# Nanobody design against 8-oxo-dGTP diphosphatase

The target is 8-oxo-dGTP diphosphatase from *Anaerobium acetethylicum*, possibly a single domain of it.

Target sequence: MSGMSRKNHQMVGGRLLQTNKRYSQLKERQKEKIGLWMYEATYEFYKEHRDLPKGKAQEEIIRSVYEHIEEAGIWIPFYEVKNRYHSKLNTILKHCKRELQE

Starting nanobody, numbered sequentially along the chain: QVKLEESGGGLVQAGGSLRLSCAASGSTDGIVLMGWFRQAPGKEREFVADIFLDSGRAYYADSVKGRFTIYRDNYKNTVYLQMNSLKPEDTAVYYCNARGLDSPDEYWGQGTQVTVSS

Computed backbone of the complex, before any changes:
Amino acid sequence: MSGMSRKNHQMVGGRLLQTNKRYSQLKERQKEKIGLWMYEATYEFYKEHRDLPKGKAQEEIIRSVYEHIEEAGIWIPFYEVKNRYHSKLNTILKHCKRELQE
Amino acid sequence: QVKLEESGGGLVQAGGSLRLSCAASGSTDGIVLMGWFRQAPGKEREFVADIFLDSGRAYYADSVKGRFTIYRDNYKNTVYLQMNSLKPEDTAVYYCNARGLDSPDEYWGQGTQVTVSS
Repeated sequence: MSGMSRKNHQMVGGRLLQTNKRYSQLKERQKEKIGLWMYEATYEFYKEHRDLPKGKAQEEIIRSVYEHIEEAGIWIPFYEVKNRYHSKLNTILKHCKRELQE
Repeated sequence: QVKLEESGGGLVQAGGSLRLSCAASGSTDGIVLMGWFRQAPGKEREFVADIFLDSGRAYYADSVKGRFTIYRDNYKNTVYLQMNSLKPEDTAVYYCNARGLDSPDEYWGQGTQVTVSS
């Protein structure tokens, strides 16, 4: 690096990563895996607590999902995963609640 | 469309064992969670156990923990419910259920009768 940062990039673990990479730029199989991890983590929380994850609990779920993303070697900024989780949460909870409403 | 076929129900004495099977066929690629519910006459349907097909993580109703085990066979799109130490209160119709990731779709089997006699 010549003392100038490349716009929208950052060195992480020896890799030059795009800091503004969007969730939509992931491969379909990657998006499916991440969606499954979000569903699974939220379902587990709901089964254990019989309540919706809120605030800190949501952040802990998102961080747990992000650990899976990192383990799989997938690059995506954390804030993109957080935003995606919030956009999917109501759908996931609708499936979870079916067990309690019946 | 997804079709669920249940088998393994029957009549058994208290203390005995049964293994239920549920085979999924059709457009199964979107299924992420499979499991079992049961309904006794005059009662509401209740959750028994389910399992995530990818991770294998399983969940159980308190009433069956330690006696029932759910597990999957990835090659056959099949889940099993091993029911041990059966009690008369386990008598019910057992229904297989499957839930998908991207759809409100939820699939049910036809039910298989389990009767536990004293």

All structures and binding effects described here come from computation, not from measurement.

## CDR1 and CDR2

The first trial substitutes S55Y in the binder's CDR2, and the predicted effect is much weaker binding. S55 hydrogen-bonds to target E40, whereas the tyrosine variant cannot be placed reliably on the target. A bulky ring may not fit where the small hydroxyl side chain sits.

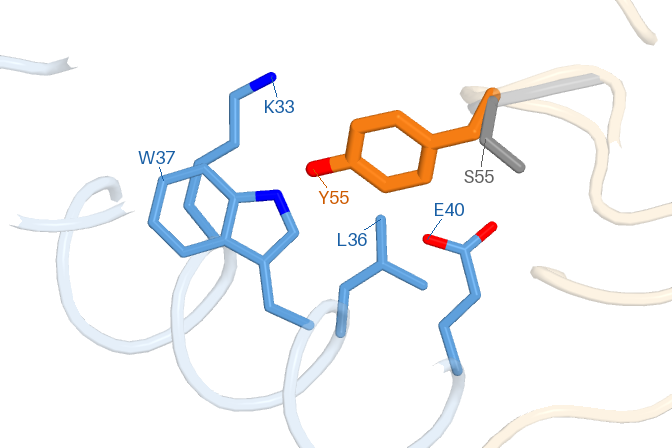
S55Y overlaid on the parent's pose near target K33, L36, W37 and E40, with the old side chain gray, the new one orange and target residues blue. Throughout, dashed lines are the polar contacts of just the one model drawn; the text goes by what most predictions agree on, which may be fewer bonds.

If S55Y were combined with L101V in CDR3, binding would probably be severely compromised. L101 lies against target G35 and Y39, and a shorter valine might not reach them. However, the variant has no dependable pose, and S55Y does as badly alone, so the valine's own effect is unknown.

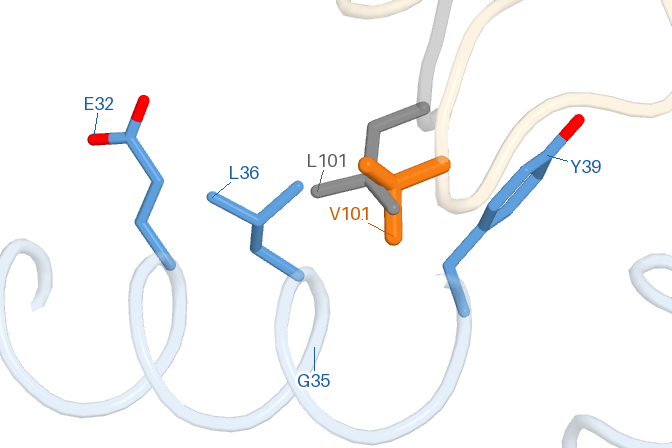
L101V with target E32, G35, L36 and Y39.

In simulations of the complex, a variant with V32S in CDR1 and F52D in CDR2 is predicted to bind far less favorably than the parent sequence. V32 rests against target L36 and Y39, and F52 against target Y39, E40 and Y43. The variant's pose is uncertain. Both substitutions remove nonpolar surface, and the aspartate would bring negative charge toward E40, so either could be responsible.

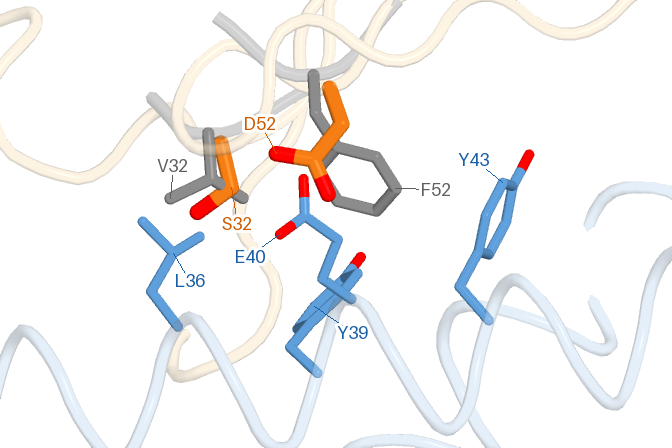
F52D and V32S overlaid on the parent's pose, with target L36, Y39, E40 and Y43.

For L33F in CDR1, the model estimates greatly diminished binding. The leucine contacts target Y43, and with phenylalanine no convincing complex emerges. Both side chains are hydrophobic, which suggests a problem of size or shape.

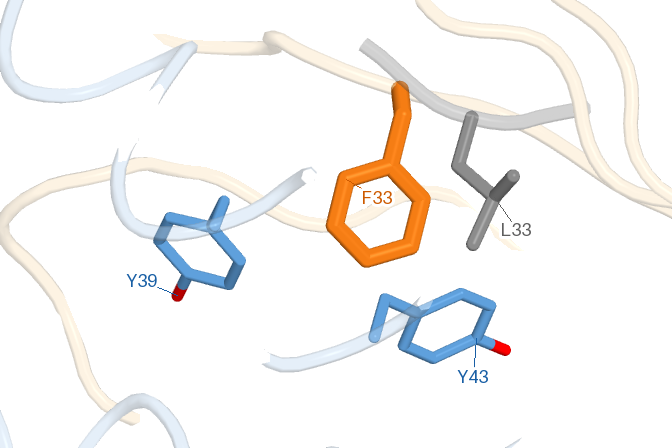
L33F with target Y39 and Y43.

The expected effect of D54N in CDR2 is that binding gets much weaker. D54 forms a salt bridge with target K33 and touches target L36. Asparagine keeps the size but drops the charge, so losing that pairing is a plausible cause, though the variant's pose is too uncertain to confirm it.

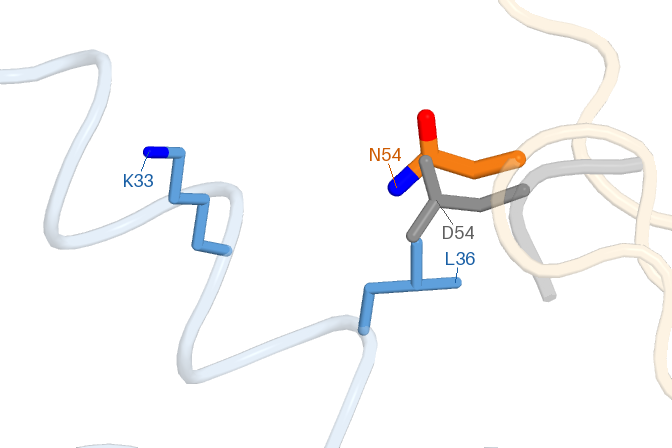
D54N with target K33 and L36.

If S55E and Y59K were made together in CDR2, binding would probably suffer greatly. The glutamate replaces a hydrogen-bond partner of target E40 with a like charge. The lysine removes a ring lying along target Y43, E44 and K47, and could be repelled by K47. No reliable pose is found, and the effects cannot be separated.

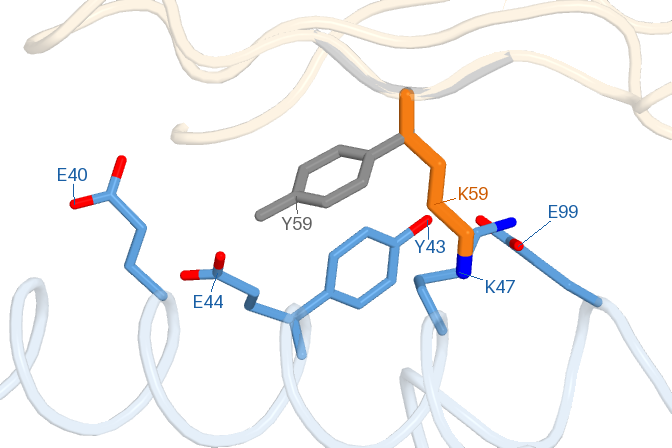
Y59K overlaid on the parent's pose, with target E40, Y43, E44, K47 and E99.

In simulations, the variant carrying V32I and S55K is predicted to bind more favorably than the parent sequence. I32 keeps valine's contacts with target L36 and Y39 while offering more nonpolar surface. K55 lies along target E40 and forms salt bridges with E40 and E44, where serine offered a hydrogen bond to E40. Elsewhere, binder L33 picks up target Y39, framework F37 reaches target R98, and binder R99 hydrogen-bonds to the backbone of target H95. This trial cannot divide the credit, and both substitutions enter the parent sequence.

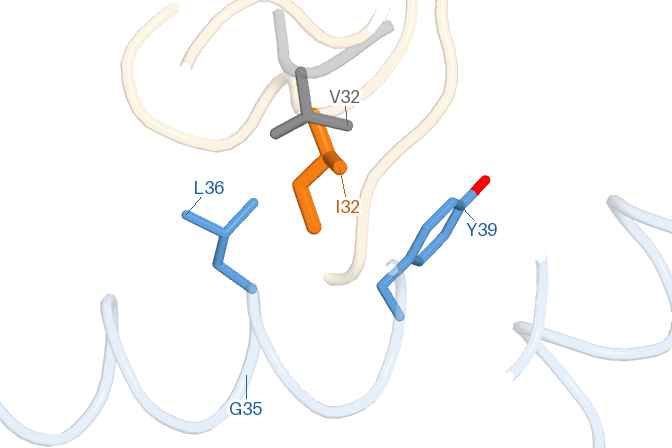
V32I with target G35, L36 and Y39.

## Charged side chains of CDR3 and CDR2

The model estimates that R99Q in CDR3 sharply diminishes binding. Besides its contacts with target H95, the arginine forms a salt bridge with target E99. Glutamine hydrogen-bonds to target Y39 and H95 and touches H95 and R98, but cannot replace the charge pair. Binder P104 also loses its backbone hydrogen bond to H95, and binder W108 its contact with R98. The new neutral contacts apparently do not make up for these losses.

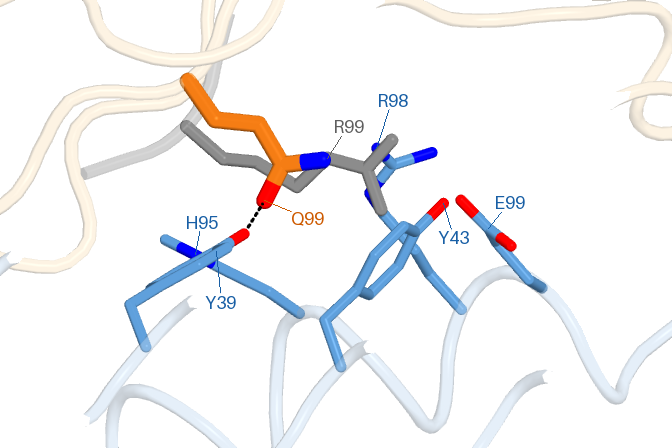
R99Q with target Y39, Y43, H95, R98 and E99.

The predicted effect of R57N with Y59E, both in CDR2, is far weaker binding. R57 pairs with target E44, and Y59 now rests against target Y43 and K47. Together the substitutions remove a ring and make the loop more negative beside an acidic patch. Either could matter, and the model cannot settle on a pose.

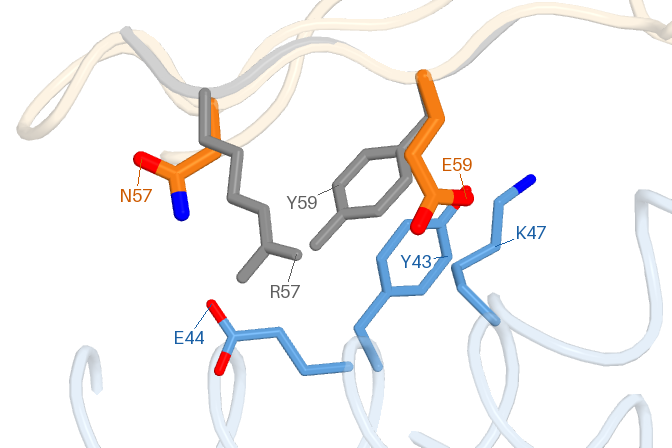
Y59E and R57N overlaid on the parent's pose, with target Y43, E44 and K47.

If E106L were made in CDR3, binding would probably be badly compromised. E106 lies against target R98 and forms a salt bridge with it, while leucine only grazes it. Binder Y59 gains contact with target E44, but binder L33, F37 and P104 lose their links to target Y39, R98 and H95, respectively. The acid seems to help seat the wider interface.

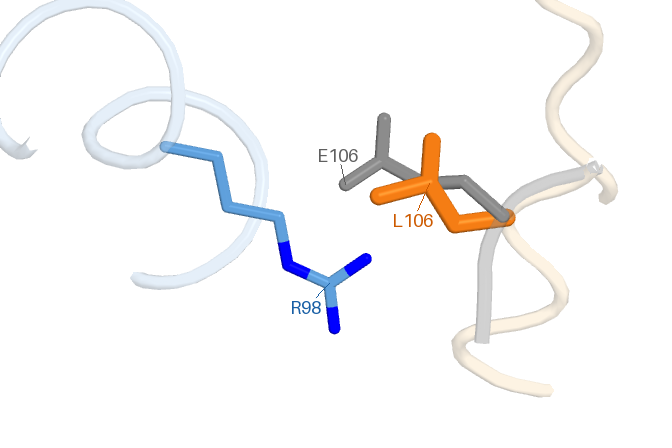
E106L beside target R98, with the parent binder overlaid on the variant's pose.

In simulations, the E106D variant is computed to bind more favorably than the parent sequence. Aspartate keeps both the close contact and the salt bridge with target R98, so the contacts alone do not explain the gain. A shorter side chain may give up less freedom in making the same pairing. D106 is carried forward.

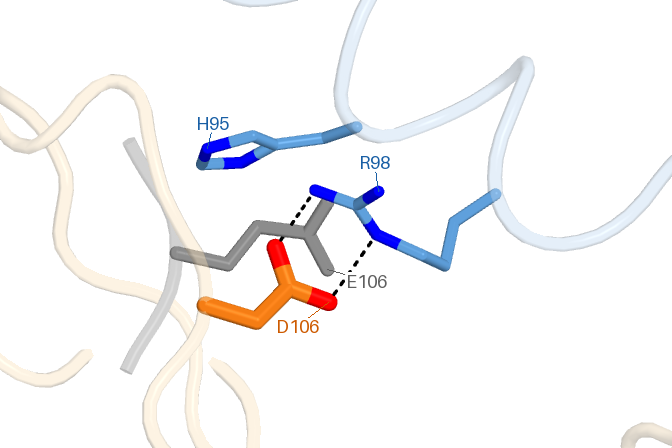
E106D with target H95 and R98.

For R99N, the model estimates diminished binding. Asparagine hydrogen-bonds to target Y39 and still touches H95, but the salt bridge with target E99 disappears. Binder D50 and N97 gain polar contacts with target R98, and binder G100 a backbone hydrogen bond to H95. Meanwhile, binder I32 leaves target L36, and binder K55 loses its close fit against target E40 and its bridge to E44. As with glutamine, a neutral amide seems an inadequate substitute for arginine.

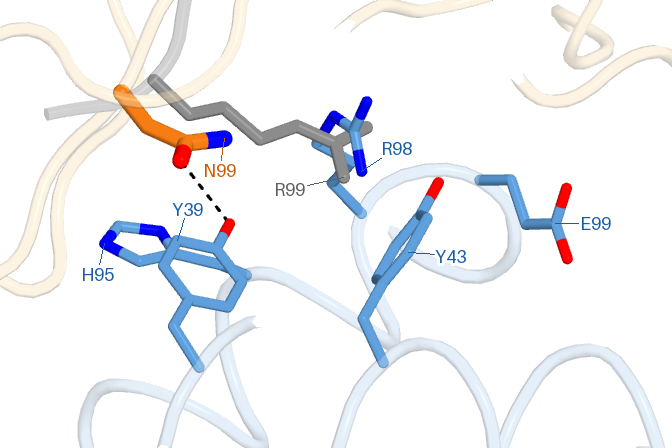
R99N with target Y39, Y43, H95, R98 and E99.

## Around target Y39 and Y43

The expected effect of L33F together with K55G is that binding gets much weaker. L33 contacts target Y39 and Y43, and glycine removes the side chain that bridges to target E40 and E44. The variant has no trustworthy pose. L33F alone was already strongly disfavored in the starting design, so this trial does not reveal what K55 is worth.

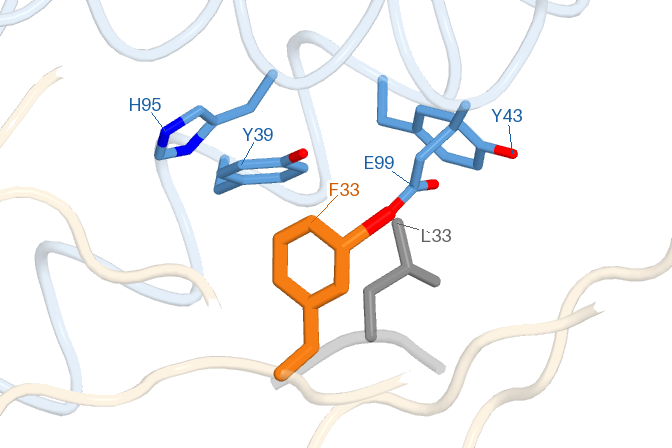
L33F with target Y39, Y43, H95 and E99.

If I32L and F52Q were made together, binding would probably be heavily compromised. Leucine shifts the branch point of the side chain facing target L36 and Y39, and glutamine replaces the ring against target Y39, E40 and Y43. The complex cannot be modelled with confidence. Losing the ring is a cause this trial may share with the F52D variant, but neither isolates it.

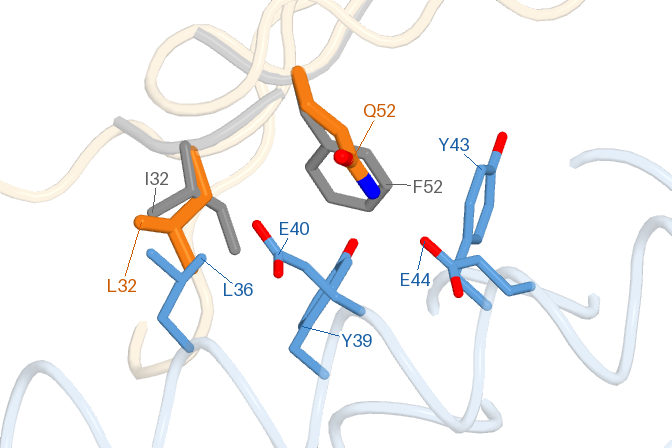
F52Q and I32L overlaid on the parent's pose, with target L36, Y39, E40, Y43 and E44.

In simulations, the variant with F52W and Y59W is predicted to bind far less favorably than the parent sequence. W52 keeps the phenylalanine's partners and adds target E44, including a hydrogen bond. W59 retains target K47 but trades Y43 for E48. Elsewhere, binder R57 gains a salt bridge to target E48, and binder L101 touches target L36 as binder D54 leaves it. The contacts do not explain so large a drop, although the bigger rings may strain the fit.

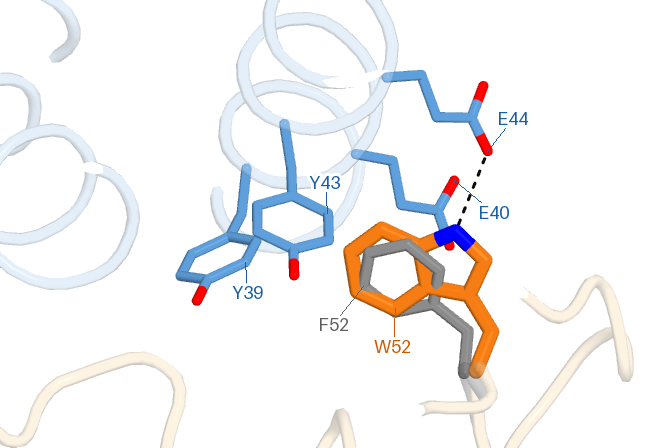
F52W with target Y39, E40, Y43 and E44.

The model estimates that the reversion I32V diminishes binding. Valine still touches target L36 and Y39, and binder L101 gains contact with L36. Because K55 stays in place, this trial isolates a predicted benefit of isoleucine, whose extra carbon probably fills the space more completely.

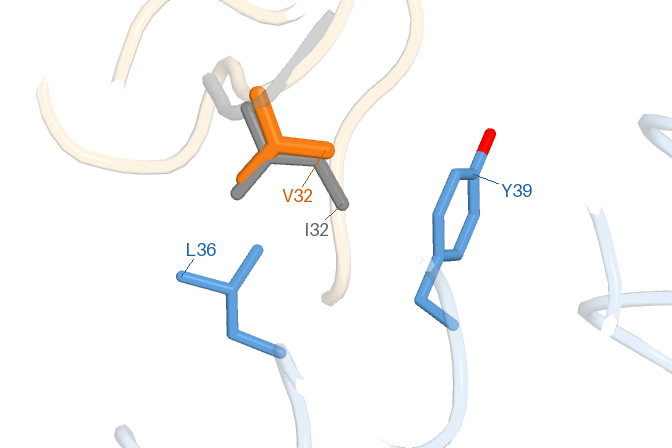
I32V with target L36 and Y39.

## CDR3 near target H95

The predicted effect of S103N is that binding gets stronger. Serine and asparagine make the same backbone hydrogen bond to target H95, and elsewhere binder D62 loses a salt bridge with target R50. The contacts therefore do not account for the gain, which might come from the loop's preferred shape. N103 joins the parent sequence.

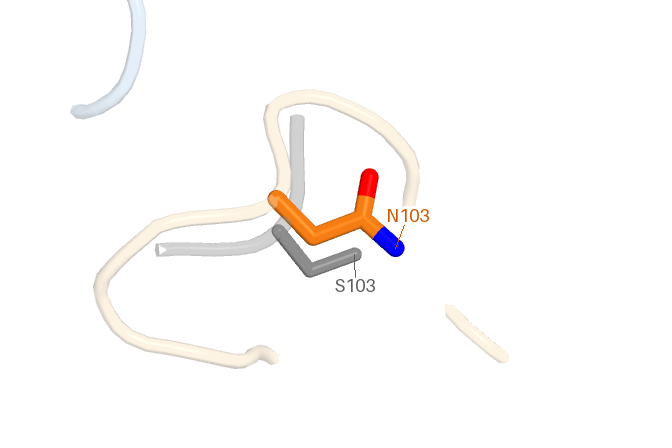
S103N, with no target residue close enough to be drawn.

## What the target wants from a binder

The best design overall carries V32I, S55K, S103N and E106D. It has a confidently modelled interface and is predicted to bind far better than the starting nanobody.

Final sequence: QVKLEESGGGLVQAGGSLRLSCAASGSTDGIILMGWFRQAPGKEREFVADIFLDKGRAYYADSVKGRFTIYRDNYKNTVYLQMNSLKPEDTAVYYCNARGLDNPDDYWGQGTQVTVSS

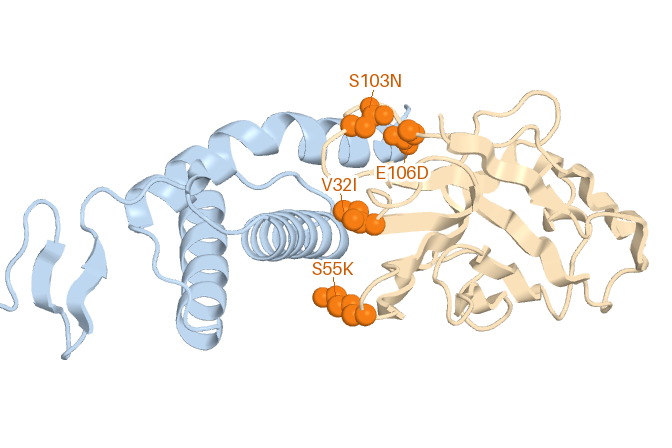
The whole final complex, with the target pale blue, the binder pale orange and side chains that differ from the start as orange spheres.

Against target L36, Y39 and Y43, the predictions favor closely fitted hydrophobic side chains: isoleucine over valine at binder position 32, and leucine over phenylalanine at 33. Binder F52, Y59 and L101 cover more of this face. They were changed only in pairs, all disfavored, so they are sensible to keep although their individual worth is unknown.

Around that patch, the predictions favor complementary charges. Binder R99 meets target E99, and binder position 106 needs an acid for target R98, preferably aspartate. Binder K55 suits target E40 and E44, though its effect was never isolated. Binder D102 and D105 pair with target K88 and K94 but remain untested. Position 54 preferred aspartate to asparagine in the starting design, yet in the final model it lacks the bridge to target K33 and sits near the like charge of E40, so that preference may depend on context.

The CDR3 backbone at positions 103 and 104 holds target H95 and R98, with asparagine favored over serine at 103. The changes to avoid, on these predictions, are bulkier rings at binder positions 33 and 55, tryptophans at 52 and 59 together, and neutral residues at 99 or 106, even where they bring new contacts.